# Substitutions in a minibinder against NADH pyrophosphatase

The site on NADH pyrophosphatase posed a problem of mixed chemistry: a binder had to cover nonpolar groups on strands while accommodating nearby charges and polar, largely acidic loops. All structures and binding effects described here are model predictions, not experimental findings.

Target sequence: MPIPEFIVELREKIGHAPLWLSGVSVVIRDDEGRVLLTRRADNGLWAVVSGVLEPGEEPASAAVREAKEETGVDAELIRITSVDVTEPITYPNGDITQYLDVCFLARWTGGDAHVADDENLEVAWFAPDNLPSDLTDTSRLRLEKALQDKAEAWFSAS

Starting binder, 92 residues: HKPTLEEKLEEALEIYEILKKIGEKYKDQLEKFDFFAKAFAEKAAKIKLTPKPVRVLFQIAYQMIVELKKIGLSEEDLEEVEEVEEIVIKYL

Co-folded model of the target and the binder:
Amino acid sequence: MPIPEFIVELREKIGHAPLWLSGVSVVIRDDEGRVLLTRRADNGLWAVVSGVLEPGEEPASAAVREAKEETGVDAELIRITSVDVTEPITYPNGDITQYLDVCFLARWTGGDAHVADDENLEVAWFAPDNLPSDLTDTSRLRLEKALQDKAEAWFSAS
Amino acid sequence: HKPTLEEKLEEALEIYEILKKIGEKYKDQLEKFDFFAKAFAEKAAKIKLTPKPVRVLFQIAYQMIVELKKIGLSEEDLEEVEEVEEIVIKYL
């Protein structure tokens, strides 16, 4: 998925200044209990499906949309598994972004997983006990929280 | 003058060839370089003949540069990699 148009417009006005965005992540499980990961072009690392909410878009709608757009997978959302704030990310071009992230657990319901966008290099299913070593730290944490046998979403108490 | 999509694609392909030439000199020391080189070639093949963003090619080229900078390059090769890096960053 290319950079959303609203972000391009914002960057034209604010330059590299810190931008706070709303994001969604999705831990998608198949019938065998594997999790779906994508390998990102921008850092070469494996991650869970994730993306930025468009203006006016609900997080649940964004989660399903991103899964389809990135991987071709149809996903049924089960529950929210975590809500947190990411560390600030400084991109090589100098852009600074920080996300409020809503992570979902979802069930695969159809579609063959594949690289369905221009922003990912690979898409594959992994057993939770055999995750790739070059998985992002944030995705490792999101997987841990989503795969716990708990109904409540994780949040940081402070 | 801002480059067209075709000019950007041509520049990305030129950068790729430079990075591949350097990478071949050090192939026994590189880990992920060949993966990114293959990924670049695959994405470039899909992008040709369509008016769509080529930013992903520069992102992959940047990862090829990162891999090269993990090892001990000669001063000459490092200078060339750094010159290319300055160009690539402008398109990220």

The starting binder engaged the target mainly through helices 2 and 3. Each mutant was made from, and compared with, the best design so far.

## 1. K32F

K32F was flagged for a large predicted affinity loss. Binder K32, on helix 2, had formed a salt bridge with target D134 while lying near the like charge of target R39. With phenylalanine, no reliable pose emerged, leaving unclear whether lost charge or added aromatic bulk was responsible.

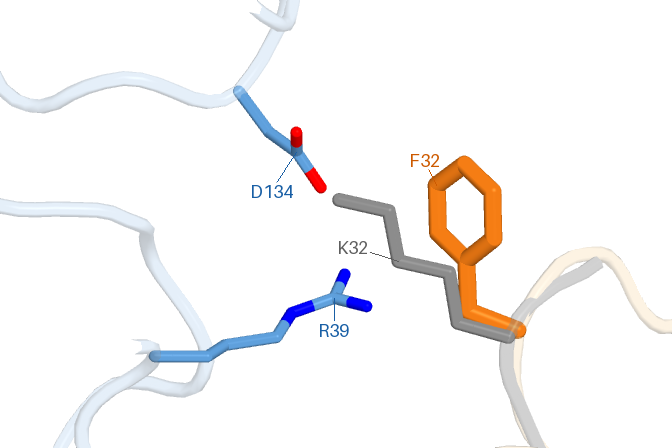
K32F overlaid on the earlier pose near target R39 and D134, with the old side chain gray, the new one orange and target residues blue. Dashes in these pictures mark polar contacts in a single prediction; some don't hold up in repeat predictions, and the text doesn't count them.

## 2. Q63S

Q63S was annotated as lowering predicted affinity. On helix 3, glutamine had hydrogen-bonded to the backbone of target D42 and packed against N43. Serine only grazed target A41, N43 and G44, and was probably too short to fill this space.

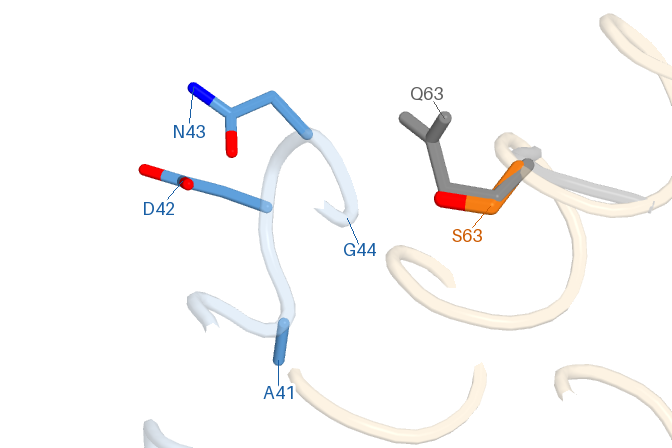
Q63S beside target A41, D42, N43 and G44.

## 3. F35T

The predicted consequence of F35T was greatly weakened binding. Binder F35, on helix 2, had lain against target R39, L121 and E122. The mutant could not be placed with confidence, perhaps because short, branched threonine could not span these strand residues.

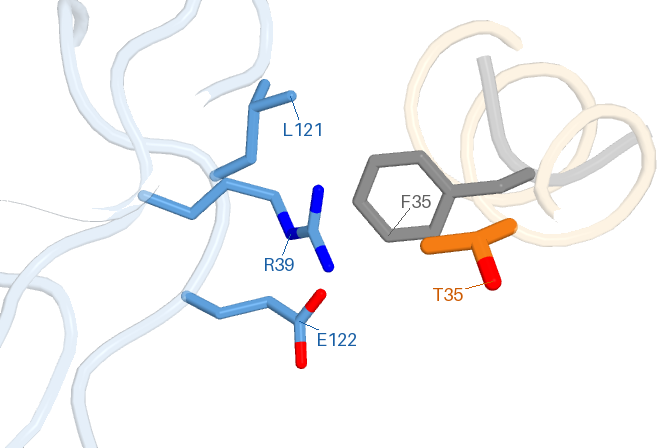
F35T beside target R39, L121 and E122.

## 4. K43N

For K43N, the model predicted essentially unaltered binding. The helix 2 lysine had hydrogen-bonded to the backbone of target D117 and N120, whereas asparagine merely brushed L121. Binder R55 gained a salt bridge with target E119, possibly offsetting the loss. The substitution was not kept.

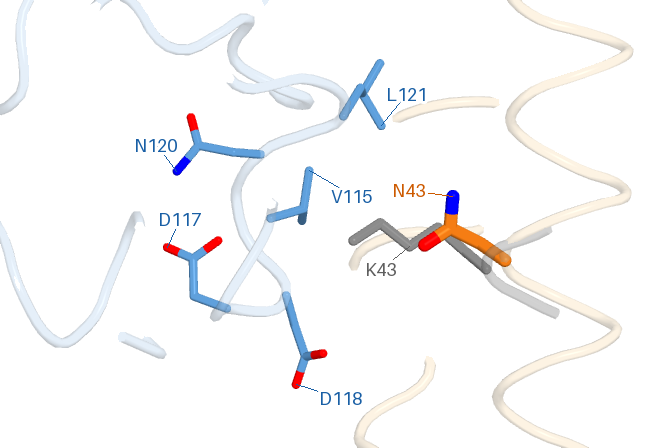
K43N beside target V115, D117, D118, N120 and L121.

## 5. K32N

The predicted call on K32N was little change in binding. Asparagine gave up both the salt bridge to target D134 and the repulsion from target R39, which it scarcely touched. These effects may have cancelled, suggesting that phenylalanine's bulk or hydrophobicity had been the problem in mutant 1. The starting binder remained the best design so far.

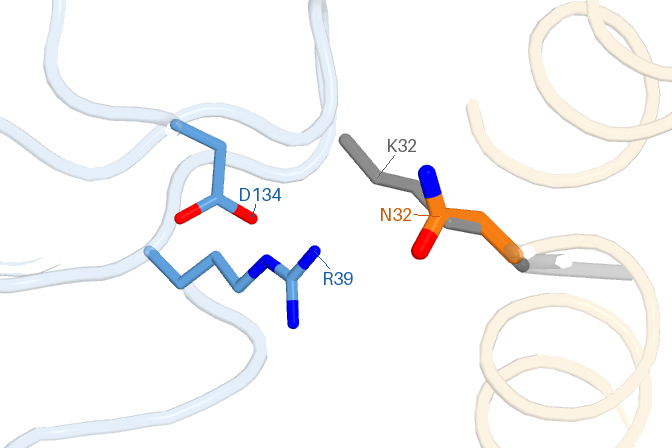
K32N beside target R39 and D134.

## 6. F36A

With F36A, predicted binding went down sharply. The helix 2 phenylalanine had packed against target G44 and L121, and alanine yielded no dependable pose. Glycine leaves room for a ring to approach the backbone closely, so truncation probably left a gap.

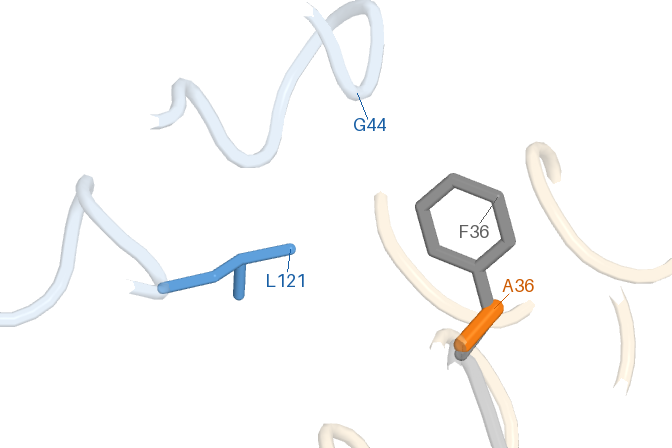
F36A overlaid on the earlier pose near target G44 and L121.

## 7. K52N and L92M

K52N with L92M was flagged for a predicted affinity gain. On helix 3, lysine had only skimmed target D118, whereas asparagine packed against target P2. In the binder's terminal loop, methionine maintained leucine's contact with target P92. The new packing might explain the gain, but neither substitution was tested alone. Both were carried forward.

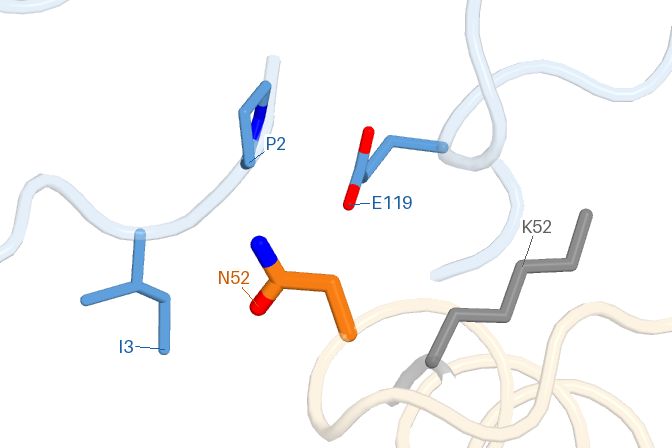
K52N near target P2, I3 and E119, with the old binder overlaid on the new pose.

## 8. F35R, P53S and Q63L

The combination of F35R, P53S and Q63L was annotated as enhancing predicted affinity. Binder R35 packed against target E122 and formed a salt bridge with it, despite the nearby positive charge of target R39. Binder L63 gave up the hydrogen bond to target D42 but retained packing on N43 and G44, suggesting that filling this space mattered more than polarity. On helix 3, S53 grazed target D118 much as proline had.

Elsewhere, binder K43 gained a hydrogen bond to the target D117 backbone, and binder V56 lost contact with target E119. Individual contributions could not be separated, and all three substitutions were retained.

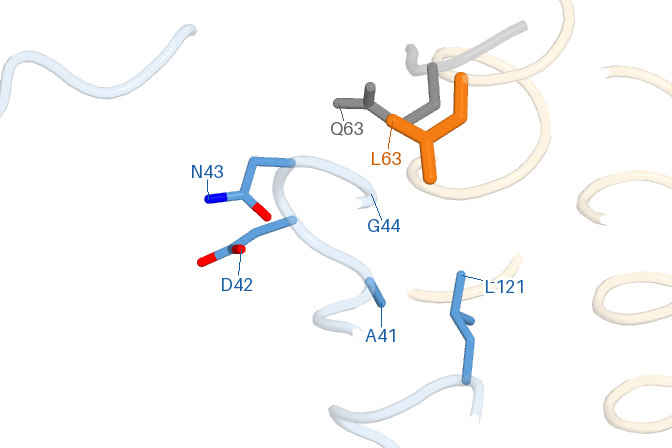
Q63L beside target A41, D42, N43, G44 and L121.

## 9. R35D, Q59E and L63I

The expected consequence of R35D, Q59E and L63I together was weakened binding. Binder D35 lost the salt bridge to target E122 and made no stable contact. On helix 3, E59 still packed against target D42 but brought negative charge near E119. Binder I63 kept target N43 but lost G44, while binder F36 gained packing on target R39. Placing carboxylates near acidic residues plausibly contributed, although no substitution was isolated.

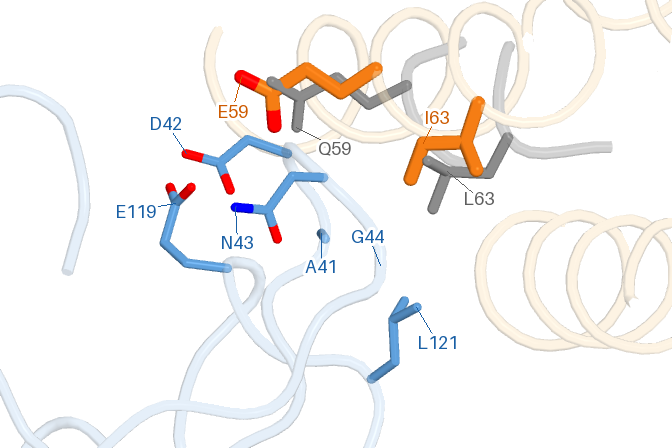
L63I and Q59E beside target A41, D42, N43, G44, E119 and L121.

## 10. N52H

The model predicted impaired binding for N52H. In the best design so far, binder N52 packed against target P2 and hydrogen-bonded to E119. Histidine touched both but lost the hydrogen bond, suggesting that the smaller amide had the more suitable geometry.

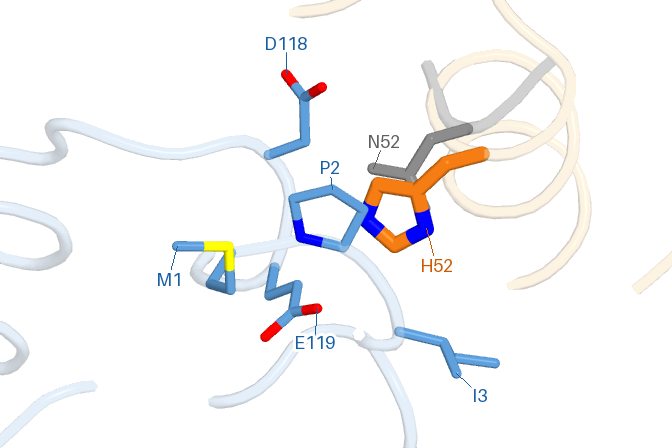
N52H beside target M1, P2, I3, D118 and E119.

## 11. A39D

The predicted call on A39D was enhanced binding. On helix 2, aspartate preserved alanine's packing against target L121 and added a salt bridge with target R39. Pairing that arginine probably helped, particularly with binder R35 close by.

Binder N52 also gained a hydrogen bond to target D118, and binder I89, on helix 4, gained packing on target P92 and N93. Binder K32 moved out of range of target R39 and D134, and binder R35 lost its packing on target E122 but kept the salt bridge. This mutant became the best design so far.

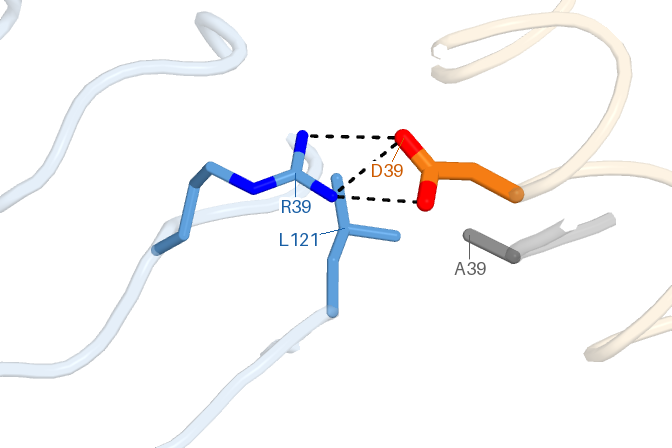
A39D beside target R39 and L121.

## 12. Q59W and I60E

With Q59W and I60E, predicted binding fell steeply. These helix 3 positions had packed against target D42 and L121, respectively, and the mutant had no trustworthy pose. Tryptophan may have crowded the loop, or glutamate may have put charge against a nonpolar surface, but the pair did not distinguish these possibilities.

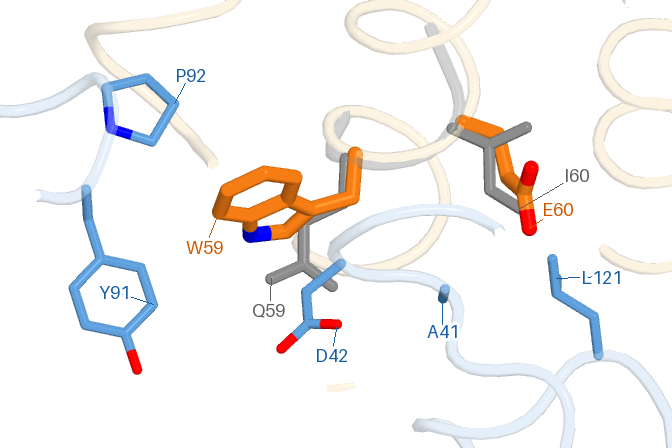
Q59W and I60E overlaid on the earlier pose near target A41, D42, Y91, P92 and L121.

## 13. R35H and V56H

R35H with V56H was flagged for a large predicted affinity loss. Binder R35 had packed against target R39 and paired with E122, while V56, on helix 3, had rested on target D118. The complex could no longer be modelled reliably. Histidine lacks arginine's reach and stable charge and is bulkier than valine, so either substitution could have contributed.

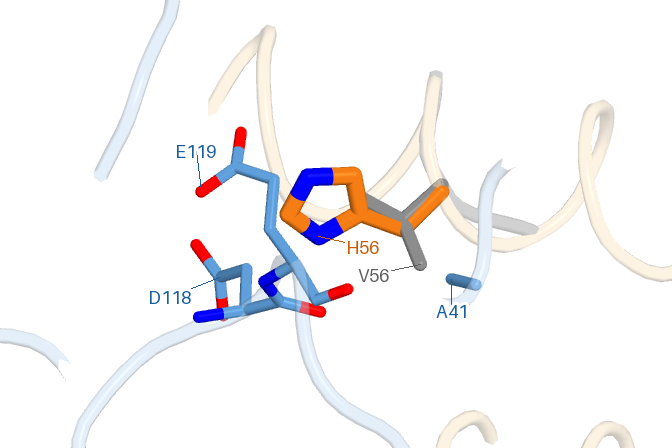
V56H overlaid on the earlier pose near target A41, D118 and E119.

## 14. Q59R

Q59R was annotated as lowering predicted affinity. Arginine exchanged glutamine's packing on target D42 for a salt bridge with E119. However, binder R55 lost its own bridge to target E119, and binder N52 lost its hydrogen bond to target D118. The added charge apparently competed with an existing network.

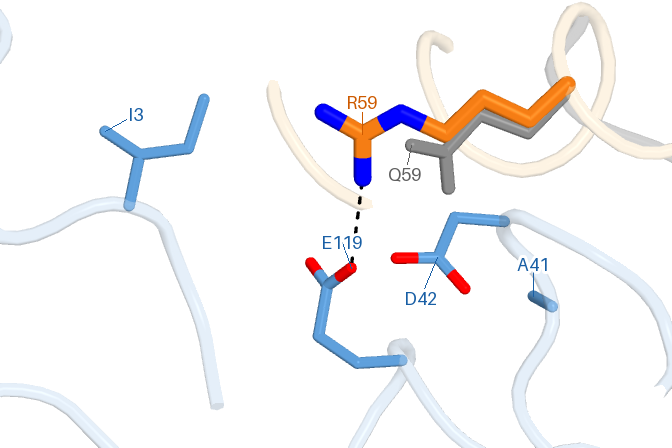
Q59R beside target I3, A41, D42 and E119.

## 15. R35A and R55E

The computed consequence of R35A with R55E was greatly weakened binding. Binder R35 had paired with target E122, while R55, on helix 3, had packed against target I3 and paired with E119. No credible pose remained. Truncation at binder position 35, charge reversal at 55, or both probably disrupted the fit to these glutamates.

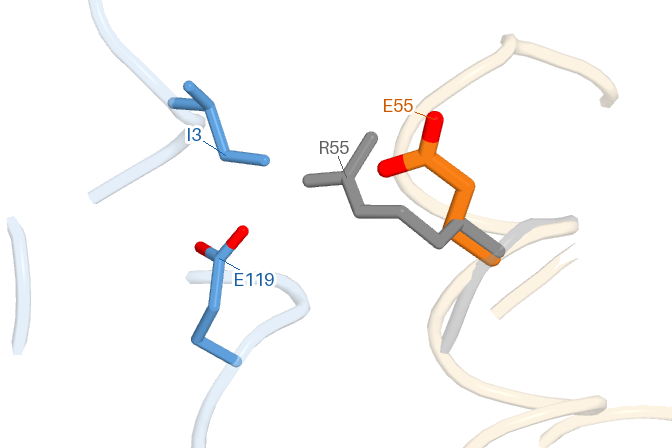
R55E overlaid on the earlier pose near target I3 and E119.

## 16. R35W, R55F and Q59N

For R35W, R55F and Q59N together, the model predicted severely impaired binding. The aromatic rings could not replace the salt bridges to target E122 and E119, and asparagine was shorter than the glutamine that had reached target D42. With the pose uncertain and three residues changed, the cause remained unresolved.

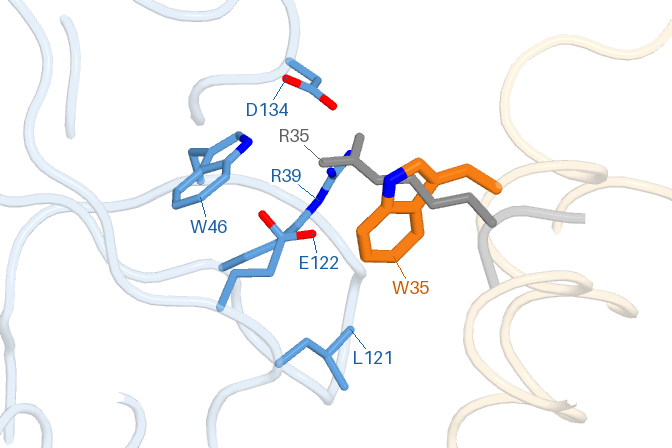
R35W beside target R39, W46, L121, E122 and D134.

## Final design and requirements of the site

Mutant 11 was the best overall, carrying F35R, A39D, K52N, P53S, Q63L and L92M. Its interface was modelled with confidence, and its predicted binding was far better than that of the starting design.

Final binder: HKPTLEEKLEEALEIYEILKKIGEKYKDQLEKFDRFAKDFAEKAAKIKLTPNSVRVLFQIAYLMIVELKKIGLSEEDLEEVEEVEEIVIKYM

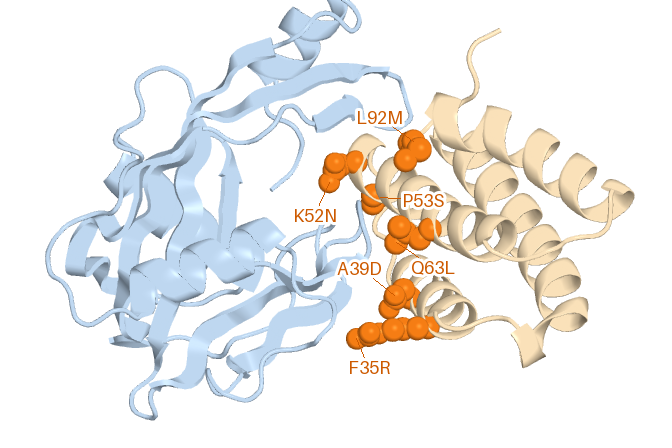
The final complex, with the target pale blue, the binder pale orange and side chains differing from the start shown as orange spheres.

The predictions favored nonpolar packing combined with precisely placed charges. On helix 2, they favored an aromatic ring at binder position 36 over target G44, aspartate at 39 against target R39, and a long side chain at 35, with arginine reaching target E122. Binder positions 32 and 43 each tolerated asparagine.

On helix 3, the favored design used N52 and R55 to engage the acidic loop at target D118 and E119, with neutral Q59 against target D42. Binder V56, I60 and L63 covered target D118, L121 and N43, respectively, while binder Y62, I89 and M92 packed on target P92. Evidence for most of these preferences came from combined substitutions or contacts alone.

The predictions argued against small residues at binder positions 35, 36 and 63, phenylalanine at 32, histidine at 52 and a competing arginine at 59. Less directly, they disfavored new carboxylates facing target E119, E122 or L121 without a positive partner.